Client: The target is the glycine cleavage system H protein from Devosia aurantiaca: MTTKFTQDHEYIRIEGSTGIVGITNYAQEQLGDIVFVELPAVGTVLKKGDEAAVVESVKAASEIYAPVSGEVVEVNSLLTDAPGTLNSDAENTGWMFKIAISEASEIEKLLDADGYAELTL

My starting design is an antibody Fv: VH: EVKLVESGGGLVKPGGSLKLSCTASGITLTHSYVSWVRQIPEKRLEWVASINSRGTTYYPDSVKGRFTISRDNVRNILYLQMSSLRSEDTALYYCARSIRLSYWGQGTLVTVSS VL: DIVMTQAAFSNPVTLGTSASISCRSTKSILQGSLFKRLYWYLQKPGQSPQLLIYQVSFRFSGVPDRFSSSGSGTDFTLRISRVEAEDVGVYYCAQNHENMYTFGGGTKLEIK

Folding the sequences together gives this model.
Amino acid sequence: MTTKFTQDHEYIRIEGSTGIVGITNYAQEQLGDIVFVELPAVGTVLKKGDEAAVVESVKAASEIYAPVSGEVVEVNSLLTDAPGTLNSDAENTGWMFKIAISEASEIEKLLDADGYAELTL
Amino acid sequence: EVKLVESGGGLVKPGGSLKLSCTASGITLTHSYVSWVRQIPEKRLEWVASINSRGTTYYPDSVKGRFTISRDNVRNILYLQMSSLRSEDTALYYCARSIRLSYWGQGTLVTVSS
Amino acid sequence: DIVMTQAAFSNPVTLGTSASISCRSTKSILQGSLFKRLYWYLQKPGQSPQLLIYQVSFRFSGVPDRFSSSGSGTDFTLRISRVEAEDVGVYYCAQNHENMYTFGGGTKLEIK
Repeated sequence: MTTKFTQDHEYIRIEGSTGIVGITNYAQEQLGDIVFVELPAVGTVLKKGDEAAVVESVKAASEIYAPVSGEVVEVNSLLTDAPGTLNSDAENTGWMFKIAISEASEIEKLLDADGYAELTL
Repeated sequence: EVKLVESGGGLVKPGGSLKLSCTASGITLTHSYVSWVRQIPEKRLEWVASINSRGTTYYPDSVKGRFTISRDNVRNILYLQMSSLRSEDTALYYCARSIRLSYWGQGTLVTVSS
Repeated sequence: DIVMTQAAFSNPVTLGTSASISCRSTKSILQGSLFKRLYWYLQKPGQSPQLLIYQVSFRFSGVPDRFSSSGSGTDFTLRISRVEAEDVGVYYCAQNHENMYTFGGGTKLEIK
């Protein structure tokens, strides 16, 4: 199981041909209290960098961009009812959506954990 | 391919009203951040309205109280209702999608003149 | 309101050389590393604006790597290396602090 990161503070956890996408703990700390999450529809086809979701905190709205190309196969409906889950557990129970990866070569261009840690210094 | 198309522009007298529409293909306007931006030819861009994914609206002082942005999520149509129009509202009106304004239409011309 | 200021014209450049376009805001638009809501757009003759750069320094999809941007606080710079004829147009900076966009007046890139 491999976790990769974008420069926009998204993570993708790779499980076979499926990626589990969310925001990093660093991102939720910078956003503050999250009050609203808009998730993509299941079946949505995304290209890398497309606007996939919206997270709104008390400070501002932020767009979440697709880390890789693929089709949305599952969304975490808990976040609709309990958006604060992103603040308490962004990287586990706060996952946002699952994507069936269509371009596996795009994964290799993402940051690993060390590269992402340097981004947040 | 993402495409935004504005319509509803035209000639209107000062004090009049117009309702602009924006439709999209290849992307939705529902539950997203969408904006109207206008441009007087050979002049600067001026933002005039936004609506976020929750339906919260934002306006600059220059149009607040006169313009209303709204969205029909079922039909995937964005609107700009303009009222009490003035000559300085004459411009090409674009719709643009996302916070970073990643996609723009070609604009619809509004002319406010006697 | 946050006013974004740009010179109306760049210094004319020879094709293949570098150009820089400056943008200054009347207020700091910093909101931590995540929310640096400073953008650059290009409007080519007869076309709608197109996004080049978002969040100060990130290139939008399809934008060549000869475009780069940097800055902080109130001062921002767009750099174009190896200027090409297709780069002709007006470059706008914009900010969206507190969900209120303001645009610079635009800088026209001229080729010698």

How does it sit?

Consultant: All structures and outcomes here come from computation, not experiment. Numbering is sequential along each chain; HC and LC mark the antibody's heavy and light chains, and unmarked residues are the target's.

In CDR-H3, HC Arg97, HC Ser98, HC Arg100 and HC Ser102 converge on target Glu51, while HC Ile99 lies along the strand from Ala61 to Glu63. HC Arg54 pairs with Glu56, and HC His31 meets Glu38. In CDR-L1, LC Leu34 and LC Phe35 rest against the helix carrying Gln30 and Leu31, and LC Arg37 hydrogen-bonds to the Ala61 backbone.

Client: What does the first step, HC Arg100→Asp, do?

Consultant: It is computed to be strongly unfavorable. The arginine forms a salt bridge with Glu51, hydrogen-bonds to the Gly49 backbone and leans on Tyr65. With aspartate, no reliable binding arrangement emerges, probably because a negative charge now faces an acidic patch.

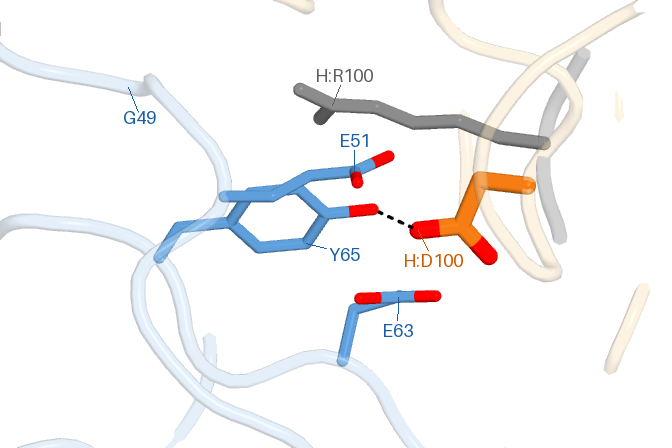
HC Arg100→Asp near Gly49, Glu51, Glu63 and Tyr65, with the old side chain gray, the new one orange and target residues blue. Here and below, any dashes link polar atoms that lie close in one sampled model; the text goes by what most predictions agree on, which may be fewer bonds.

Client: And HC Ser98→Lys?

Consultant: That is a much poorer predicted binder. The serine nestles against Glu51 and hydrogen-bonds to it, whereas the lysine variant cannot be placed with confidence. A positive charge should suit this patch, so the side chain's length may be the problem.

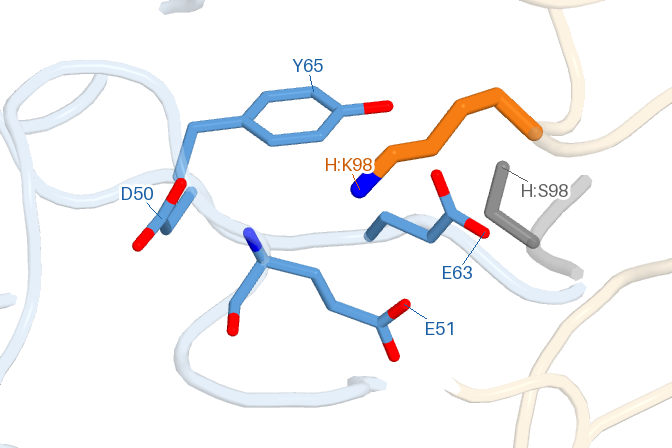
HC Ser98→Lys beside target Asp50, Glu51, Glu63 and Tyr65.

Client: What about HC Ser102→Arg?

Consultant: It is expected to enhance affinity and becomes the running best. The serine's hydrogen bond to Glu51 gives way to salt bridges with both Asp50 and Glu51. HC Arg100 leaves Gly49 and Glu51 for a salt bridge with Asp8 and a hydrogen bond to Tyr65. HC Ser98 loses its hydrogen bond to Glu51, and LC Arg37 gains one to Ser62. The benefit plausibly comes from pairing more of the target's acidic groups with positive charges.

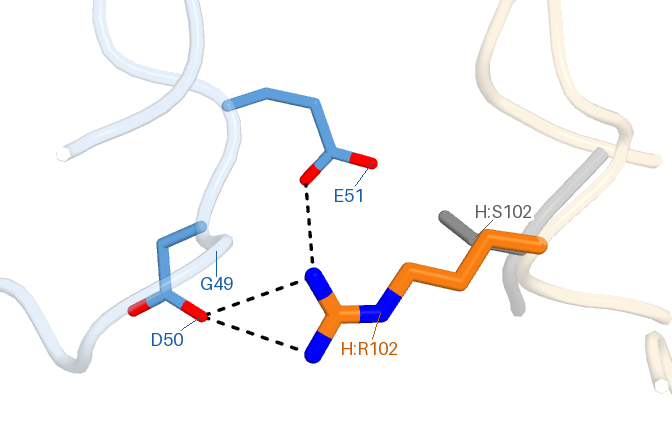
HC Ser102→Arg with target Gly49, Asp50 and Glu51.

Client: Carrying that forward, what happens with HC Ser98→Asp?

Consultant: The predicted effect is strongly negative. The serine still rests against Glu51 in the running best, but aspartate leaves the complex without a dependable model. Its carboxylate could both crowd and repel the glutamate.

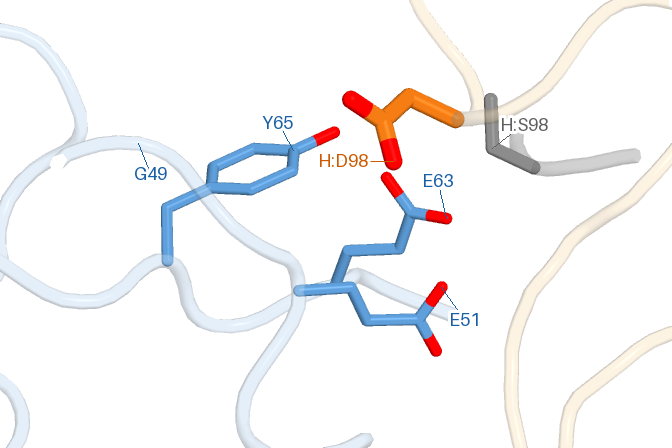
HC Ser98→Asp among target Gly49, Glu51, Glu63 and Tyr65.

Client: And HC Ser98→His?

Consultant: This substitution is expected to reduce affinity sharply. A ring replaces the small side chain next to Glu51, and the antibody's placement becomes uncertain. With positive, negative and largely neutral replacements all faring badly, limited room is a likelier explanation than charge alone.

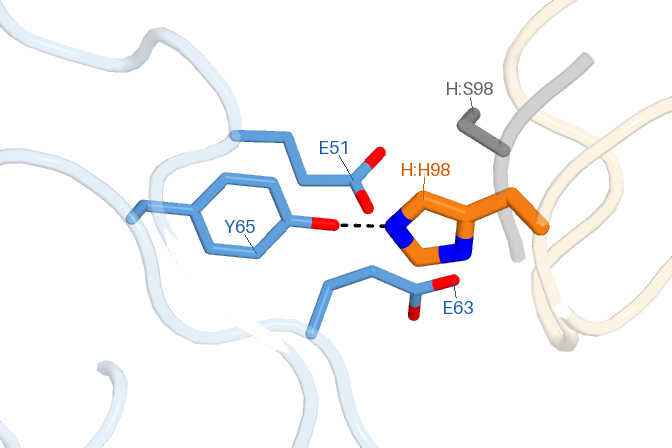
HC Ser98→His near target Glu51, Glu63 and Tyr65.

Client: How does HC Tyr33→Lys fare in CDR-H1?

Consultant: It gives a far poorer predicted binder. The tyrosine only grazes Glu63, yet the lysine variant has no convincing fit. That slight contact does not explain the loss, though the ring might support the neighboring antibody loops.

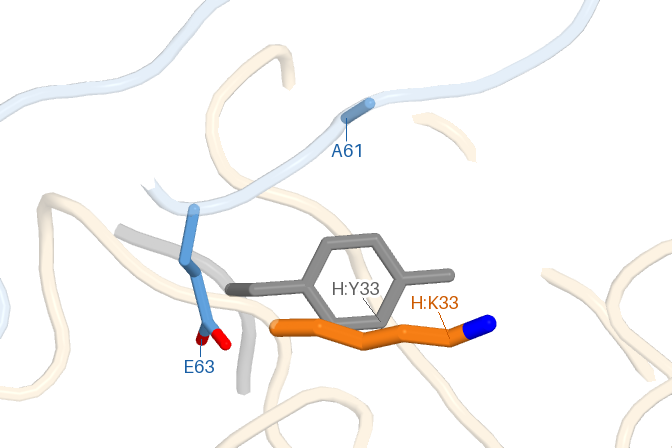
HC Tyr33→Lys with target Ala61 and Glu63.

Client: What comes of HC Ile99→Val?

Consultant: This step is computed to be highly unfavorable. The isoleucine covers Ala61, Ser62 and Glu63, and its backbone hydrogen-bonds to Glu63. Valine is just one carbon smaller, but no trustworthy complex results. The extra reach may be needed for close packing against the strand.

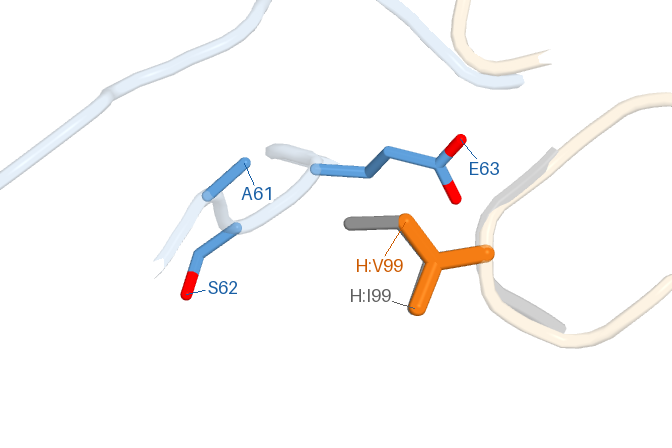
HC Ile99→Val, overlaid on the earlier design's pose, with target Ala61, Ser62 and Glu63.

Client: In the light chain, what does LC Phe35→Tyr do?

Consultant: The predicted effect is positive, so it joins HC Arg102 in the running best. Phenylalanine lies against Gln30, Leu31 and Ala60; tyrosine settles against Asp8, His9 and Ser62 instead. Its neighbor LC Leu34 also picks up Tyr26. The hydroxyl probably suits this more polar site while the ring continues to provide packing.

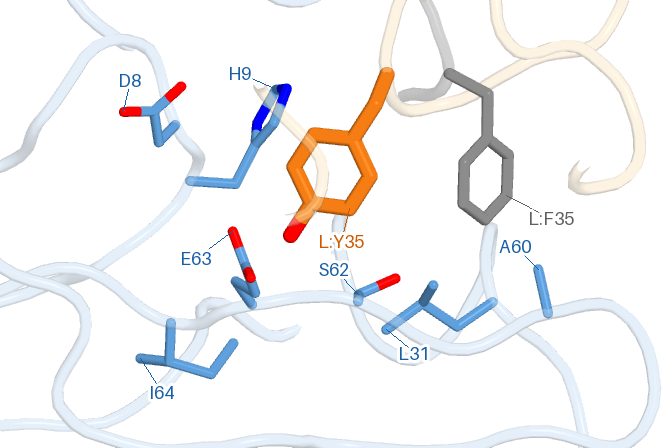
LC Phe35→Tyr amid target residues including Asp8, His9, Leu31, Ala60 and Ser62.

Client: And HC Tyr103→Lys, at the end of CDR-H3?

Consultant: Affinity is expected to fall steeply. The tyrosine merely brushes Asp50 and Glu51, and with lysine the binding mode is unresolved. The contacts offer little explanation, but nearby acids are evidently not enough to make a positive charge useful.

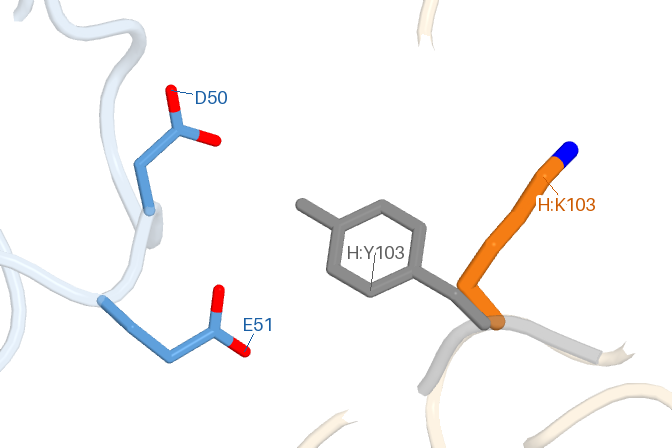
HC Tyr103→Lys, superimposed on the earlier design's pose, beside target Asp50 and Glu51.

Client: What about HC Arg100→Phe?

Consultant: It is computed to be very unfavorable. By now the arginine pairs with Asp8 and both touches and hydrogen-bonds to Tyr65. The phenylalanine variant finds no credible placement. Its ring could pack but cannot make those polar bonds, which, together with the aspartate result, suggests that this position needs a positive hydrogen-bond donor.

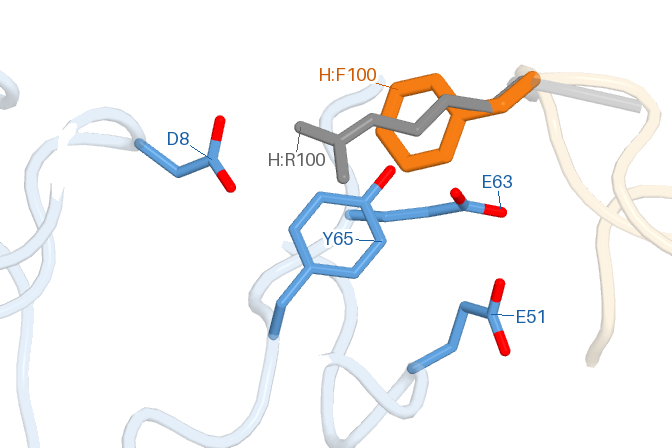
HC Arg100→Phe, laid onto the earlier design's pose, with target Asp8, Glu51, Glu63 and Tyr65.

Client: How does HC Ser98→Tyr compare with the running best?

Consultant: It is a much poorer predicted binder. The serine fits beside Glu51, whereas the bulky tyrosine yields no reliable complex. That again points to a cramped position.

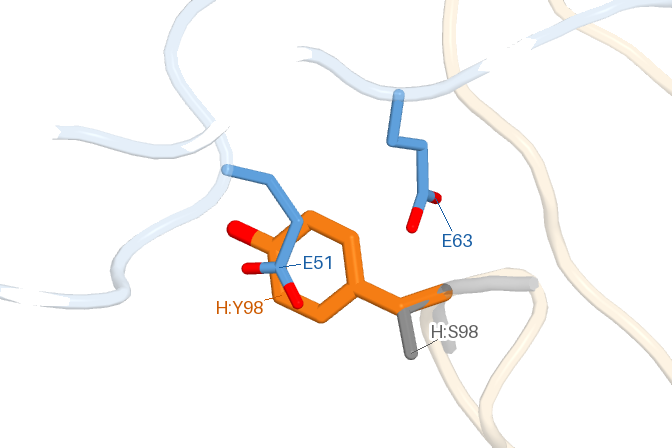
HC Ser98→Tyr, overlaid on the earlier design's pose, near target Glu51 and Glu63.

Client: And LC Leu34→Lys?

Consultant: The predicted effect is negative. The leucine is cradled by His9, Tyr26, Ala27, Gln30 and Leu31. With lysine, the antibody sits differently: the new residue contacts Pro40 and Thr44, makes a backbone-to-backbone hydrogen bond with Ala41, and bonds to the Glu51 backbone. The original niche probably favors a nonpolar side chain, and the contacts in the new pose apparently do not compensate.

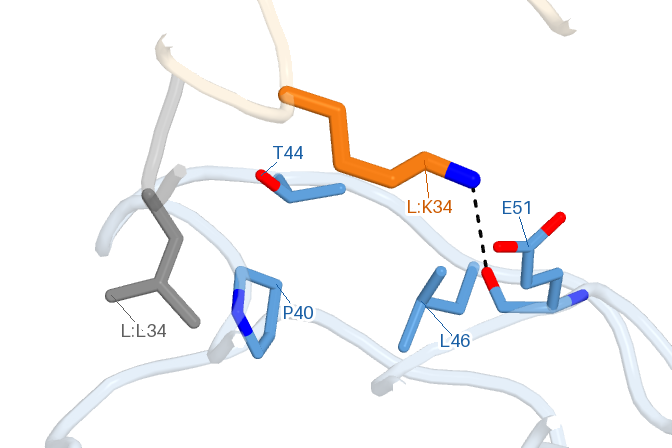
LC Leu34→Lys, with the old binder laid onto the new pose, near target Pro40, Thr44, Leu46 and Glu51.

Client: What happens with HC Arg102→Ser?

Consultant: This reversal is expected to reduce affinity greatly. It removes salt bridges to Asp50 and Glu51 and a hydrogen bond to the Gly49 backbone, leaving no well-defined fit. That supports the arginine's importance, although the contacts do not explain why serine permits a defined pose in the starting design but not alongside LC Tyr35.

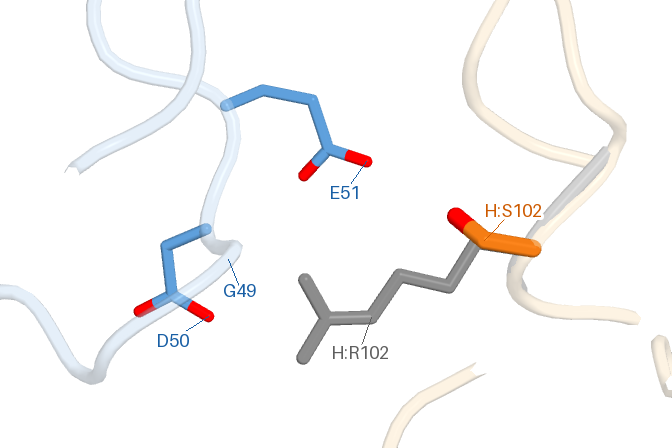
HC Arg102→Ser, superimposed on the earlier design's pose, with target Gly49, Asp50 and Glu51.

Client: In CDR-H2, what does HC Arg54→Phe do?

Consultant: That step is computed to be strongly unfavorable. The arginine lies against Phe36 and Glu56 and forms a salt bridge with the latter. With phenylalanine, the antibody cannot be positioned reliably. Any aromatic contact with Phe36 seems unable to replace the charge pair.

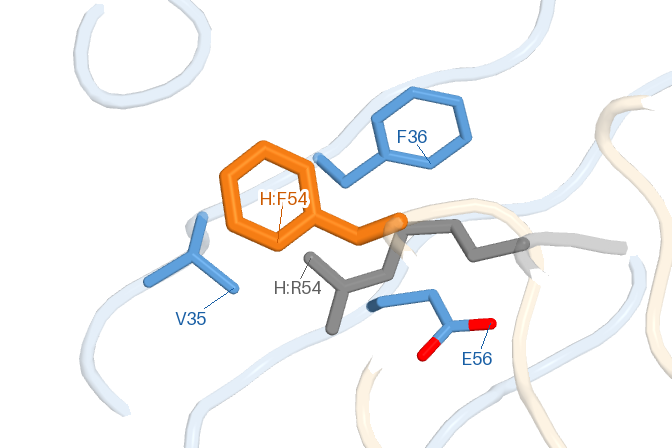
HC Arg54→Phe beside target Val35, Phe36 and Glu56.

Client: And HC Asn52→Leu?

Consultant: It gives a better predicted binder and is kept in the running best. Asparagine scarcely reaches Glu56, while leucine presses against both Glu56 and Ala61. HC Tyr33 also gains contact with Ala61, although HC Ser53 loses a hydrogen bond to Glu56. Nonpolar packing against the alanine's methyl group and the glutamate's carbon chain likely outweighs that loss.

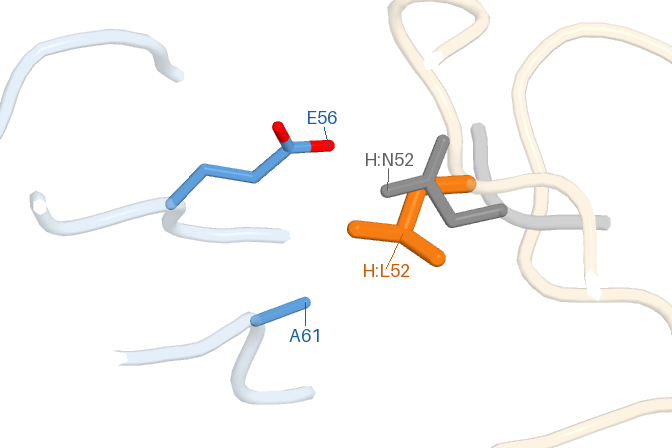
HC Asn52→Leu with target Glu56 and Ala61.

Client: What about HC Ser98→Asn?

Consultant: It is expected to reduce affinity, so the serine stays. Asparagine trades the contact with Glu51 for packing and a hydrogen bond with Glu63. Being neutral and fairly small may make it less disruptive than the other replacements here, but even a new hydrogen bond does not appear to offset the added bulk.

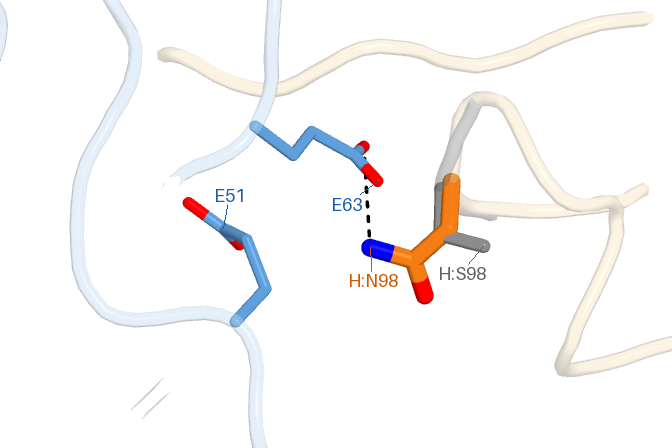
HC Ser98→Asn near target Glu51 and Glu63.

Client: Which design is best overall?

Consultant: The one carrying HC Asn52→Leu + HC Ser102→Arg + LC Phe35→Tyr. It is a far better predicted binder than the start, with a confidently modelled interface in which LC Tyr35 also hydrogen-bonds to the Asp8 backbone.

Its sequence is: VH: EVKLVESGGGLVKPGGSLKLSCTASGITLTHSYVSWVRQIPEKRLEWVASILSRGTTYYPDSVKGRFTISRDNVRNILYLQMSSLRSEDTALYYCARSIRLRYWGQGTLVTVSS VL: DIVMTQAAFSNPVTLGTSASISCRSTKSILQGSLYKRLYWYLQKPGQSPQLLIYQVSFRFSGVPDRFSSSGSGTDFTLRISRVEAEDVGVYYCAQNHENMYTFGGGTKLEIK

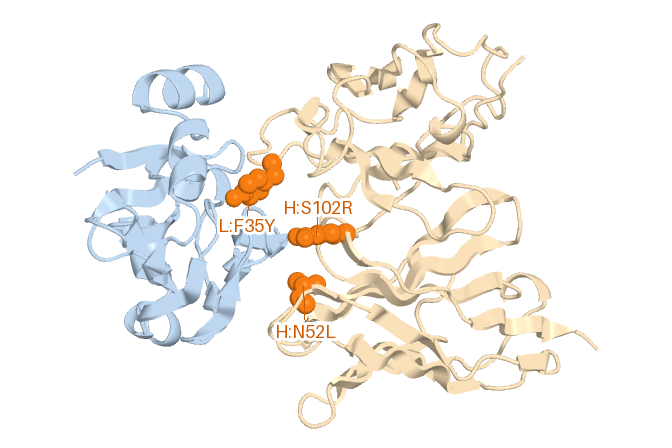
The whole final complex, with the target pale blue, the binder pale orange and side chains that differ from the start as orange spheres.

Client: So what does this target want from a binder?

Consultant: The predictions favor arginines that reach its acidic groups: HC Arg102 at Asp50 and Glu51, HC Arg100 at Asp8, and HC Arg54 at Glu56. HC Arg97 also pairs with Glu51, though no substitution tests it.

Around those charges, they favor closely fitted nonpolar side chains: HC Ile99 along Ala61 to Glu63, HC Leu52 against Glu56 and Ala61, and LC Leu34 against the helix from Tyr26 to Leu31. At LC position 35, they prefer a ring with a hydroxyl, lying by Asp8, His9 and Ser62.

They argue against enlarging HC Ser98, shortening HC Ile99 or giving up the tested arginines. They also discourage adding positive charge indiscriminately: acidic as this surface is, lysine is computed to be unfavorable in place of HC Tyr33, HC Ser98, HC Tyr103 and LC Leu34.